The target was a copper chaperone from Chloroflexota.

Target sequence: MQKTFTIPTISCNHCLMSIKRELKFVDGVDYIDGHVEAKTVLVSYTSDAALDQARAALAEAGYAPTN

Starting binder: SELKQEVDYLDEEIRQMIKLVRRLRRRIRGAARVVAATGSAAAIRNFRALRRRLRKAKKYIRRLRVELKVAEKRSGYKGKHHHHLLLQQ

All structures and binding outcomes described here were predicted by computation, not measured in a laboratory.

## Trial 1: position 15

The binder was changed by R to H at position 15, in helix 1, where the arginine had no steady contact with the target. No net effect on binding was predicted, and the edit was dropped. The histidine made no lasting contact either, which probably explained the indifference.

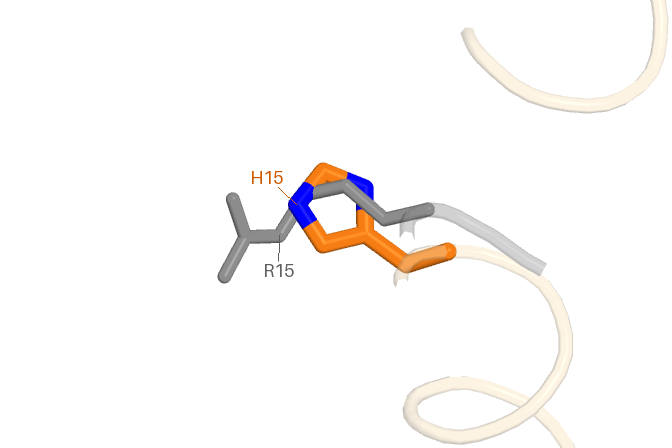
R to H at position 15, with the old side chain gray and the new one orange; target residues, blue in close-ups, were too distant to draw. Dashes in these pictures mark polar contacts in a single prediction; a bond that most other predictions lack is treated as absent in the text.

## Trial 2: position 46

The edit was N to R at position 46, in helix 2, where the asparagine had hydrogen-bonded to target Q53. With it in place, the binder was predicted to outperform the starting design, and it became the best design so far.

R46 formed a salt bridge with target E60. Binder R27 also paired with target E22, while binder L20 and R23 lost their packing against target E22 and A61, respectively. A positive charge near this acidic patch may have helped, whether or not the particular bridge mattered.

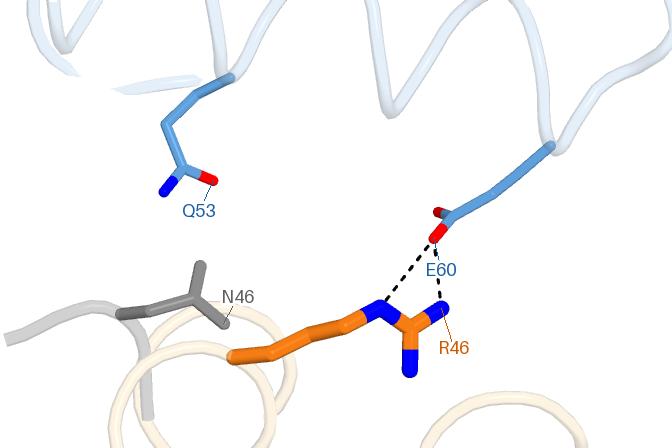
N to R at position 46, with target Q53 and E60.

## Trial 3: position 13

E to Y at position 13, in helix 1, replaced a glutamate that had formed a salt bridge with target R21. Under this variant, the modelled interaction was strongly disfavoured, and E13 stayed. The tyrosine lay against target M17 and R21, but a neutral ring apparently could not substitute for the charge pair.

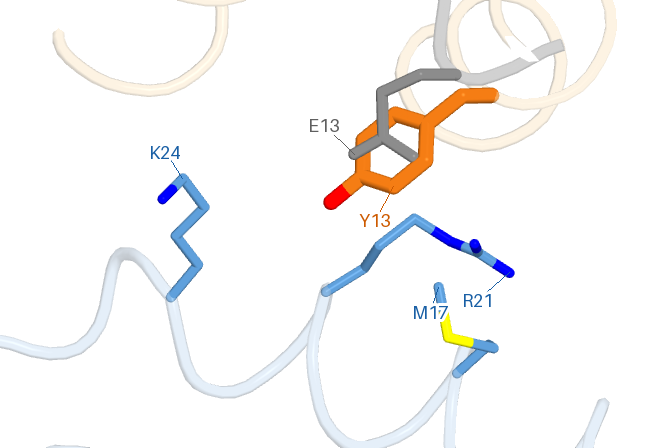
E to Y at position 13, with target M17, R21 and K24.

## Trial 4: positions 52 and 56

Helix 2 was changed by R to Q at position 52 and K to R at position 56. Both old residues had formed salt bridges with target D27, and K56 had also rested on target F25. A large impairment of predicted binding followed, and neither edit was kept.

R56 preserved both of the lysine's contacts, and binder L20 regained target E22, but Q52 offered target D27 only a hydrogen bond. Losing a charged partner for that aspartate was a plausible cause, although the trial did not separate the edits.

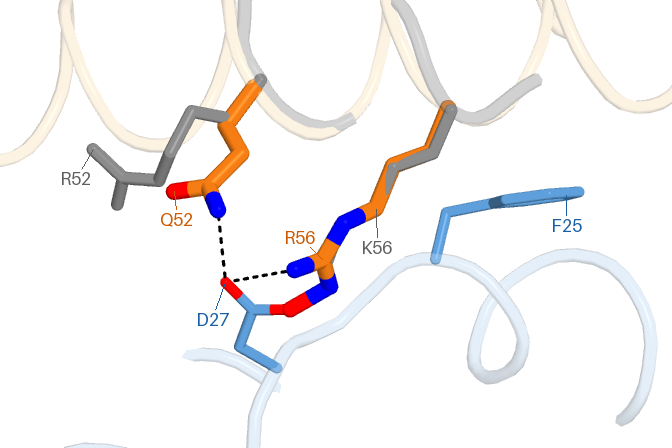
R to Q at position 52 and K to R at position 56, with target F25 and D27.

## Trial 5: position 17

The edit was M to T at position 17, in helix 1, where the methionine had touched target R21 and F25. With threonine in place, the binder outperformed the best design so far in the predictions, and the edit was carried forward.

T17 touched only target F25. Binder L20, R23 and R53 gained packing against target E22, A61 and A57, respectively, while binder R27 lost its bridge to target E22. The shorter side chain may have let the helices settle more snugly.

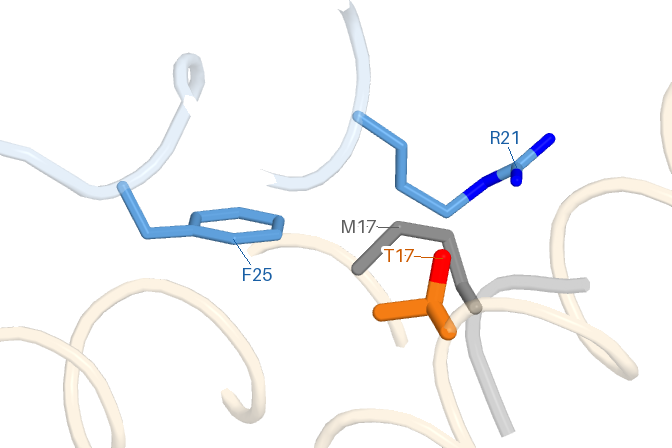
M to T at position 17, with target R21 and F25.

## Trial 6: position 13

E to R at position 13 reversed the charge of a residue that had both packed against target R21 and formed a salt bridge with it. Interaction was predicted to be strongly disfavoured, and the edit was discarded.

R13 found no steady partner. Binder L20 lost target R21 and E22, and binder R23 lost target A61, though binder R27 again paired with target E22. Repulsion from target R21 probably unsettled helix 1.

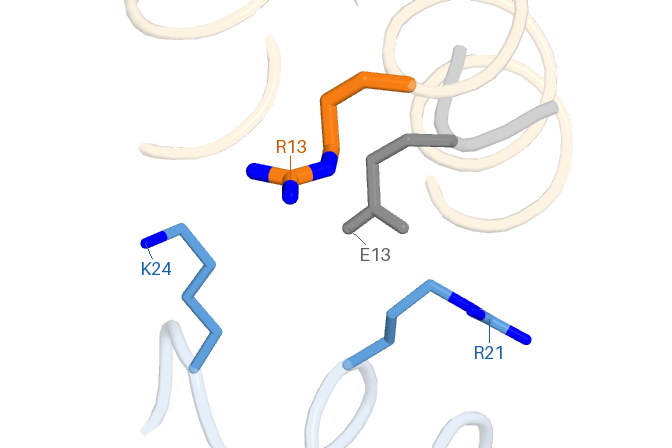
E to R at position 13, with target R21 and K24.

## Trial 7: position 27

Helix 1 was changed by R to Y at position 27. The arginine had engaged target E60 through packing, a salt bridge and a hydrogen bond to its backbone. Predicted binding was about unchanged, so R27 stayed. The tyrosine kept the packing and the hydrogen bond, suggesting that the charge was dispensable here.

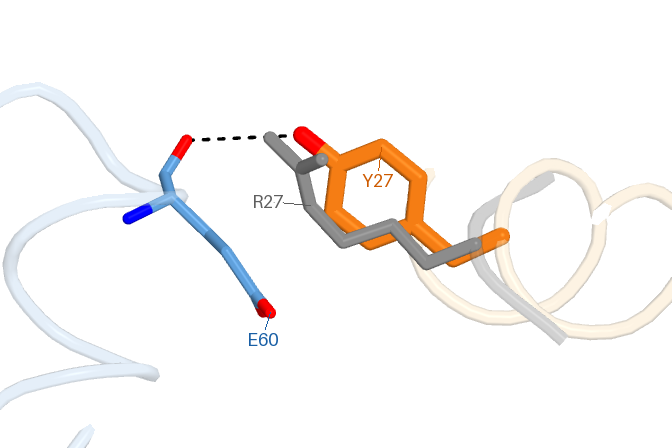
R to Y at position 27, with target E60.

## Trial 8: positions 17 and 60

This trial combined T to L at position 17 with Y to E at position 60, in helix 2. Both old residues had touched target F25, and Y60 had also lain against target K24. With both edits in place, the binder was predicted to underperform the best design so far, and neither was kept.

L17 reached target R21 and F25, while the binder's new E60 bridged to target K24 and still touched F25. However, binder R63 came close to the like-charged target K24, and binder L20 and R23 lost packing against target E22 and A61. Renewed bulk at 17, the missing ring at 60, or both could have been responsible.

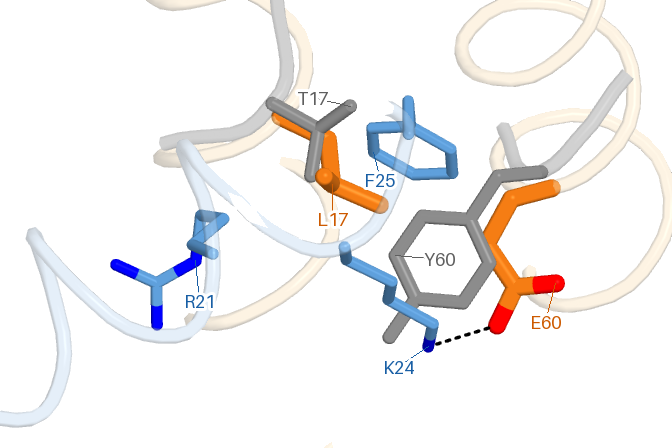
T to L at position 17 and Y to E at position 60, with target R21, K24 and F25.

## Trial 9: positions 13 and 57

E to R at position 13 came with A to I at position 57, in helix 2. E13 had paired with target R21, and binder A57 had sat against target F25. Under this variant, the computed interaction was heavily disfavoured, and both edits were dropped.

The binder could not be placed reliably, so no contacts could be read. The charge reversal had been very costly on its own, leaving the isoleucine's effect unknown.

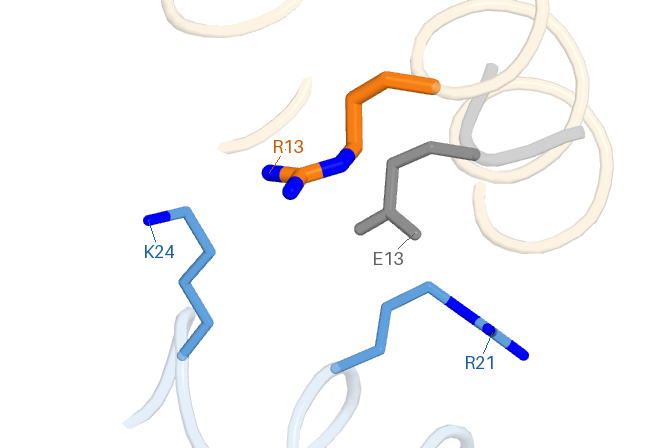
E to R at position 13, with target R21 and K24.

## Trial 10: position 16

The binder was changed by Q to M at position 16, where the glutamine had leaned from helix 1 onto target R21. No net effect on predicted binding followed, and Q16 remained. Methionine made the same contact, so reach probably mattered more than the polar amide.

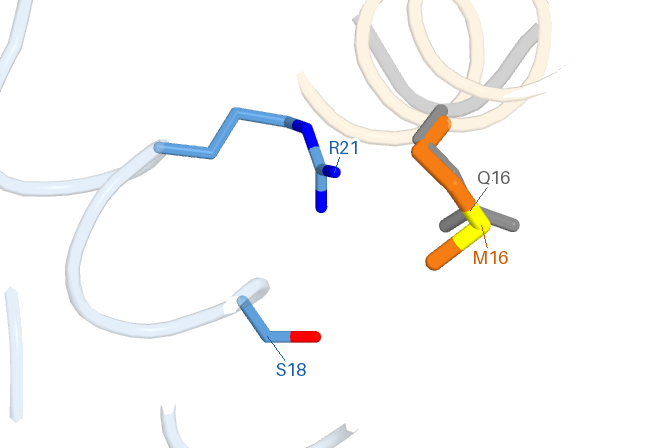
Q to M at position 16, with target S18 and R21.

## Trial 11: position 17

T to K at position 17 replaced the threonine that had touched target F25. With lysine in place, predicted binding fell far below that of the best design so far, and T17 stayed. No dependable bound arrangement emerged to explain this, but a long, positive side chain might have been repelled by target R21 and K24.

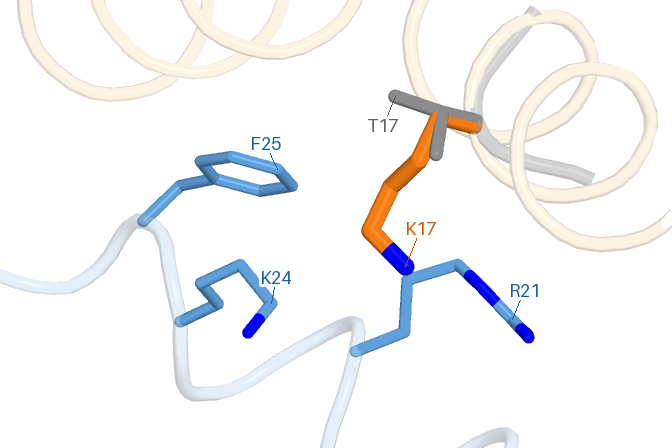
T to K at position 17, laid onto the earlier design's pose, with target R21, K24 and F25.

## Trial 12: positions 13 and 60

E to R at position 13 was paired with Y to E at position 60. E13 had bridged to target R21, and Y60 had rested on target K24 and F25. The modelled interaction was strongly disfavoured, and neither edit was retained.

Binder E60 paired with target K24 and touched F25, but binder R13 and R63 both brought positive charge near that lysine. Binder L20 also lost target R21 and E22. The new salt bridge evidently did not rescue the reversal at 13.

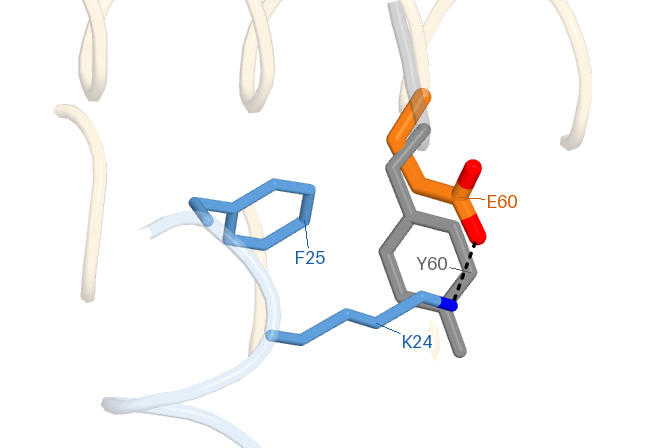
Y to E at position 60, with target K24 and F25.

## Trial 13: position 13

The binder was changed by E to K at position 13, replacing the acidic partner of target R21. Predicted binding was impaired, and the edit was dropped.

K13 had no stable contact. Binder L20, R23 and R53 lost packing against target E22, A61 and A57, respectively, while binder R27 gained a bridge to target E22. Lysine cost less than arginine or tyrosine had, but all three pointed to a need for negative charge here.

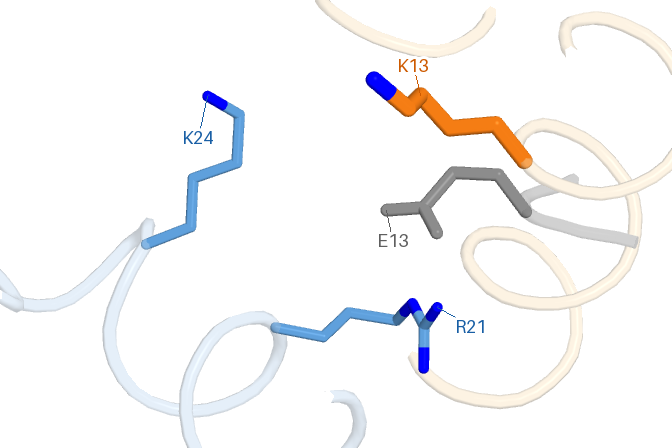
E to K at position 13, with target R21 and K24.

## Trial 14: position 53

The edit was R to L at position 53, in helix 2. The arginine had bridged to target E22 and E60 and packed against target F25 and A57. With leucine in place, the binder roughly matched the best design so far in predicted binding, and the edit was not adopted.

L53 touched target F25 and D27. Binder Y9, R23 and R27 gained contacts with target M17, E60 and E22, respectively. Meanwhile, binder T17 left target F25, and target E60 lost its packing with binder R27 and its bridge to R46. These gains and losses may have cancelled out.

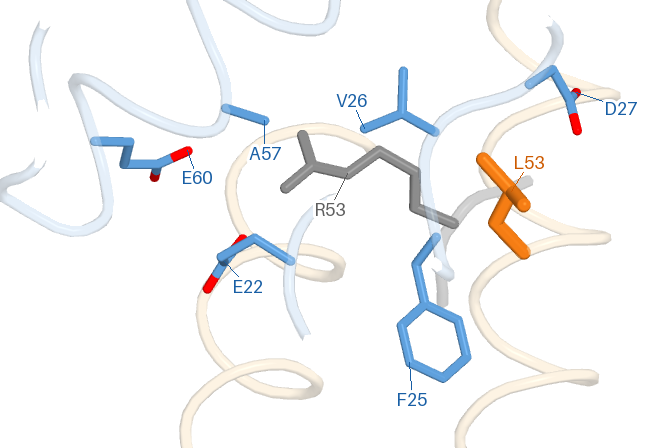
R to L at position 53, with target E22, F25, D27, A57 and E60.

## Trial 15: position 46

R to K at position 46 replaced the arginine that had paired with target E60. Under this variant, the computed interaction was essentially unaffected, and R46 was retained. The lysine kept the charge without any steady contact, suggesting that the bridge itself contributed little.

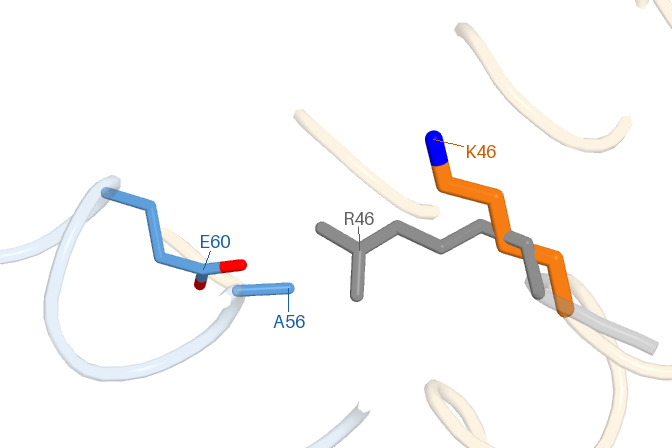
R to K at position 46, with target A56 and E60.

## Trial 16: positions 46 and 53

The binder was changed by R to N at position 46, restoring the starting residue, and R to Q at position 53. Both arginines had bridged to target E60, and R53 had also engaged target E22, F25 and A57. Predicted binding was enhanced, and both edits were carried forward.

Binder N46 and Q53 each hydrogen-bonded to target Q53, against which binder A49 now packed. Binder Q53 also lay against target F25 and V26. This neutral polar cluster may have fitted better than two long, charged side chains, although neither edit could be credited alone.

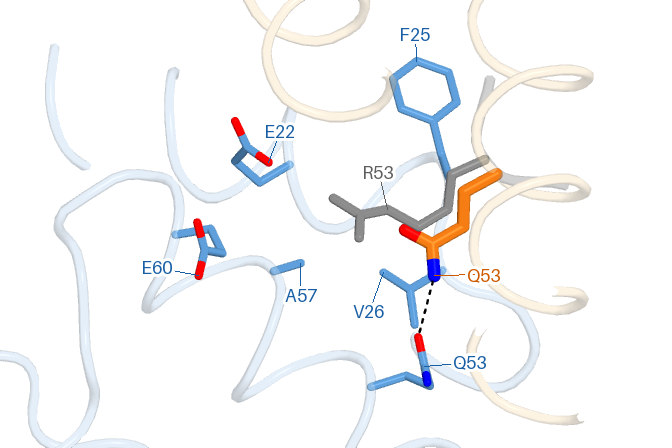
R to Q at position 53, with target E22, F25, V26, Q53, A57 and E60.

## Trial 17: position 20

The edit was L to F at position 20, in helix 1, where the leucine had nestled among target R21, E22 and F25. With it in place, the binder was predicted to underperform the best design so far by a wide margin, and L20 stayed.

F20 kept target E22 and F25 but lost R21, while binder R27 gained target A57. The rigid ring was probably too bulky for this site.

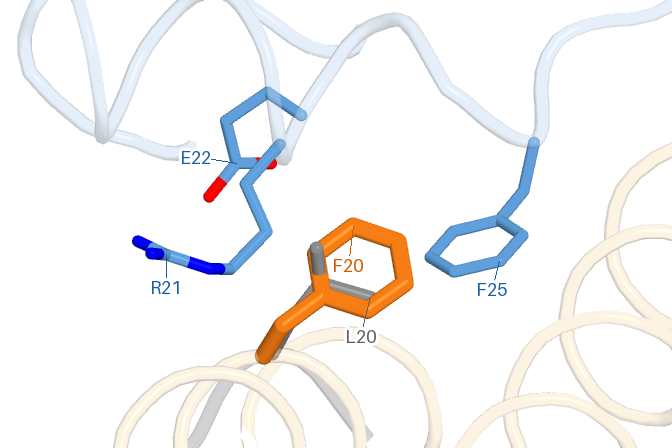
L to F at position 20, with target R21, E22 and F25.

## Trial 18: position 56

K to V at position 56 replaced a lysine that had lain along target F25 and paired with target D27. Under this variant, the modelled interaction was disfavoured, and the edit was discarded. Valine kept only the F25 contact, making the missing salt bridge the likely cause.

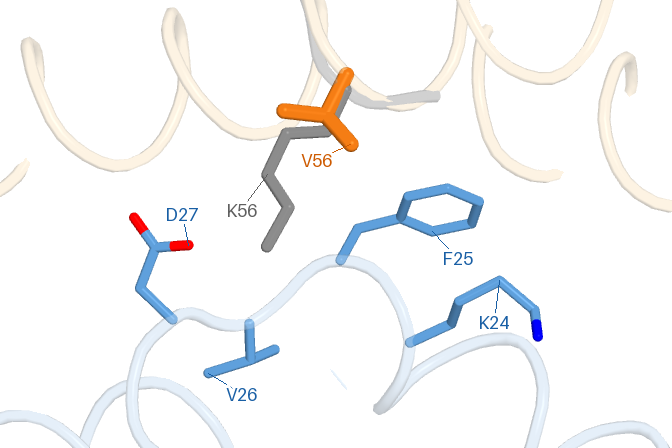
K to V at position 56, with target K24, F25, V26 and D27.

## Trial 19: position 56

The binder was changed by K to R at position 56, again replacing the lysine that touched target F25 and D27. No net effect on binding was predicted, and K56 remained.

Arginine preserved the packing and salt bridge, and its added hydrogen bonds to the backbone of target K24 and F25 brought no evident benefit. This tolerance pointed to the edit at position 52 as the likelier problem in trial 4, though the surrounding sequence had since changed.

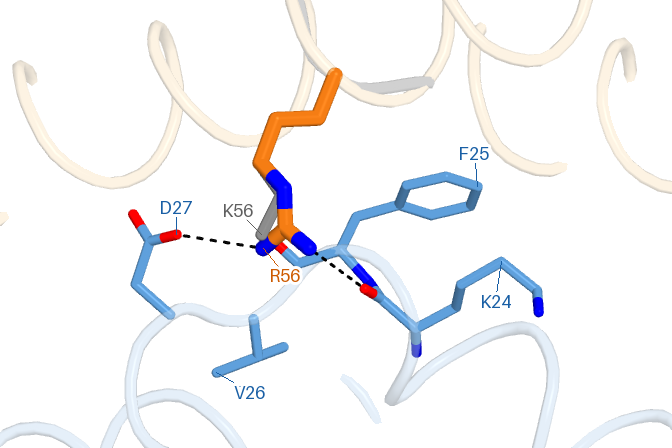
K to R at position 56, with target K24, F25, V26 and D27.

## The final design and what the predictions favoured

The best design overall came from trial 16 and was predicted to bind far better than the start. Its net edits were M to T at position 17 and R to Q at position 53.

Final binder: SELKQEVDYLDEEIRQTIKLVRRLRRRIRGAARVVAATGSAAAIRNFRALRRQLRKAKKYIRRLRVELKVAEKRSGYKGKHHHHLLLQQ

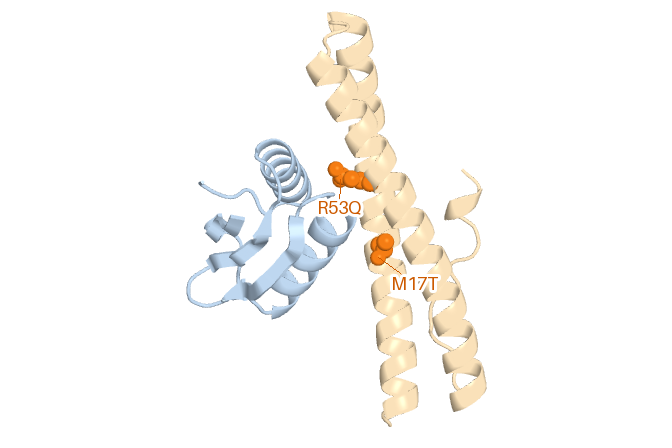
The final complex, with the target pale blue, the binder pale orange and the side chains that differed from the start as orange spheres.

The predictions favoured a binder that surrounded target F25 from both helices, here with T17, L20, Q53, K56, A57 and Y60. Fit appeared to matter more than size, with small, neutral threonine preferred at 17 and leucine at 20.

Around that centre, they favoured complementary charges: glutamate at binder position 13 for target R21, and lysine or arginine at 56, probably with arginine at 52, for target D27. Binder R23 paired with target E22 but was never varied. Target Q53 was best served by neutral amides at binder positions 46 and 53 together. Positions 15, 16 and 27 each tolerated the one replacement tried.

In the binder, the predictions argued against losing the acid at 13, placing positive charge at 13 or 17, putting a bulky ring at 20, or using a short hydrophobic residue at 56. Removing the charge at 52, enlarging 57 and making 60 acidic were less certain hazards, having been tried only alongside other edits.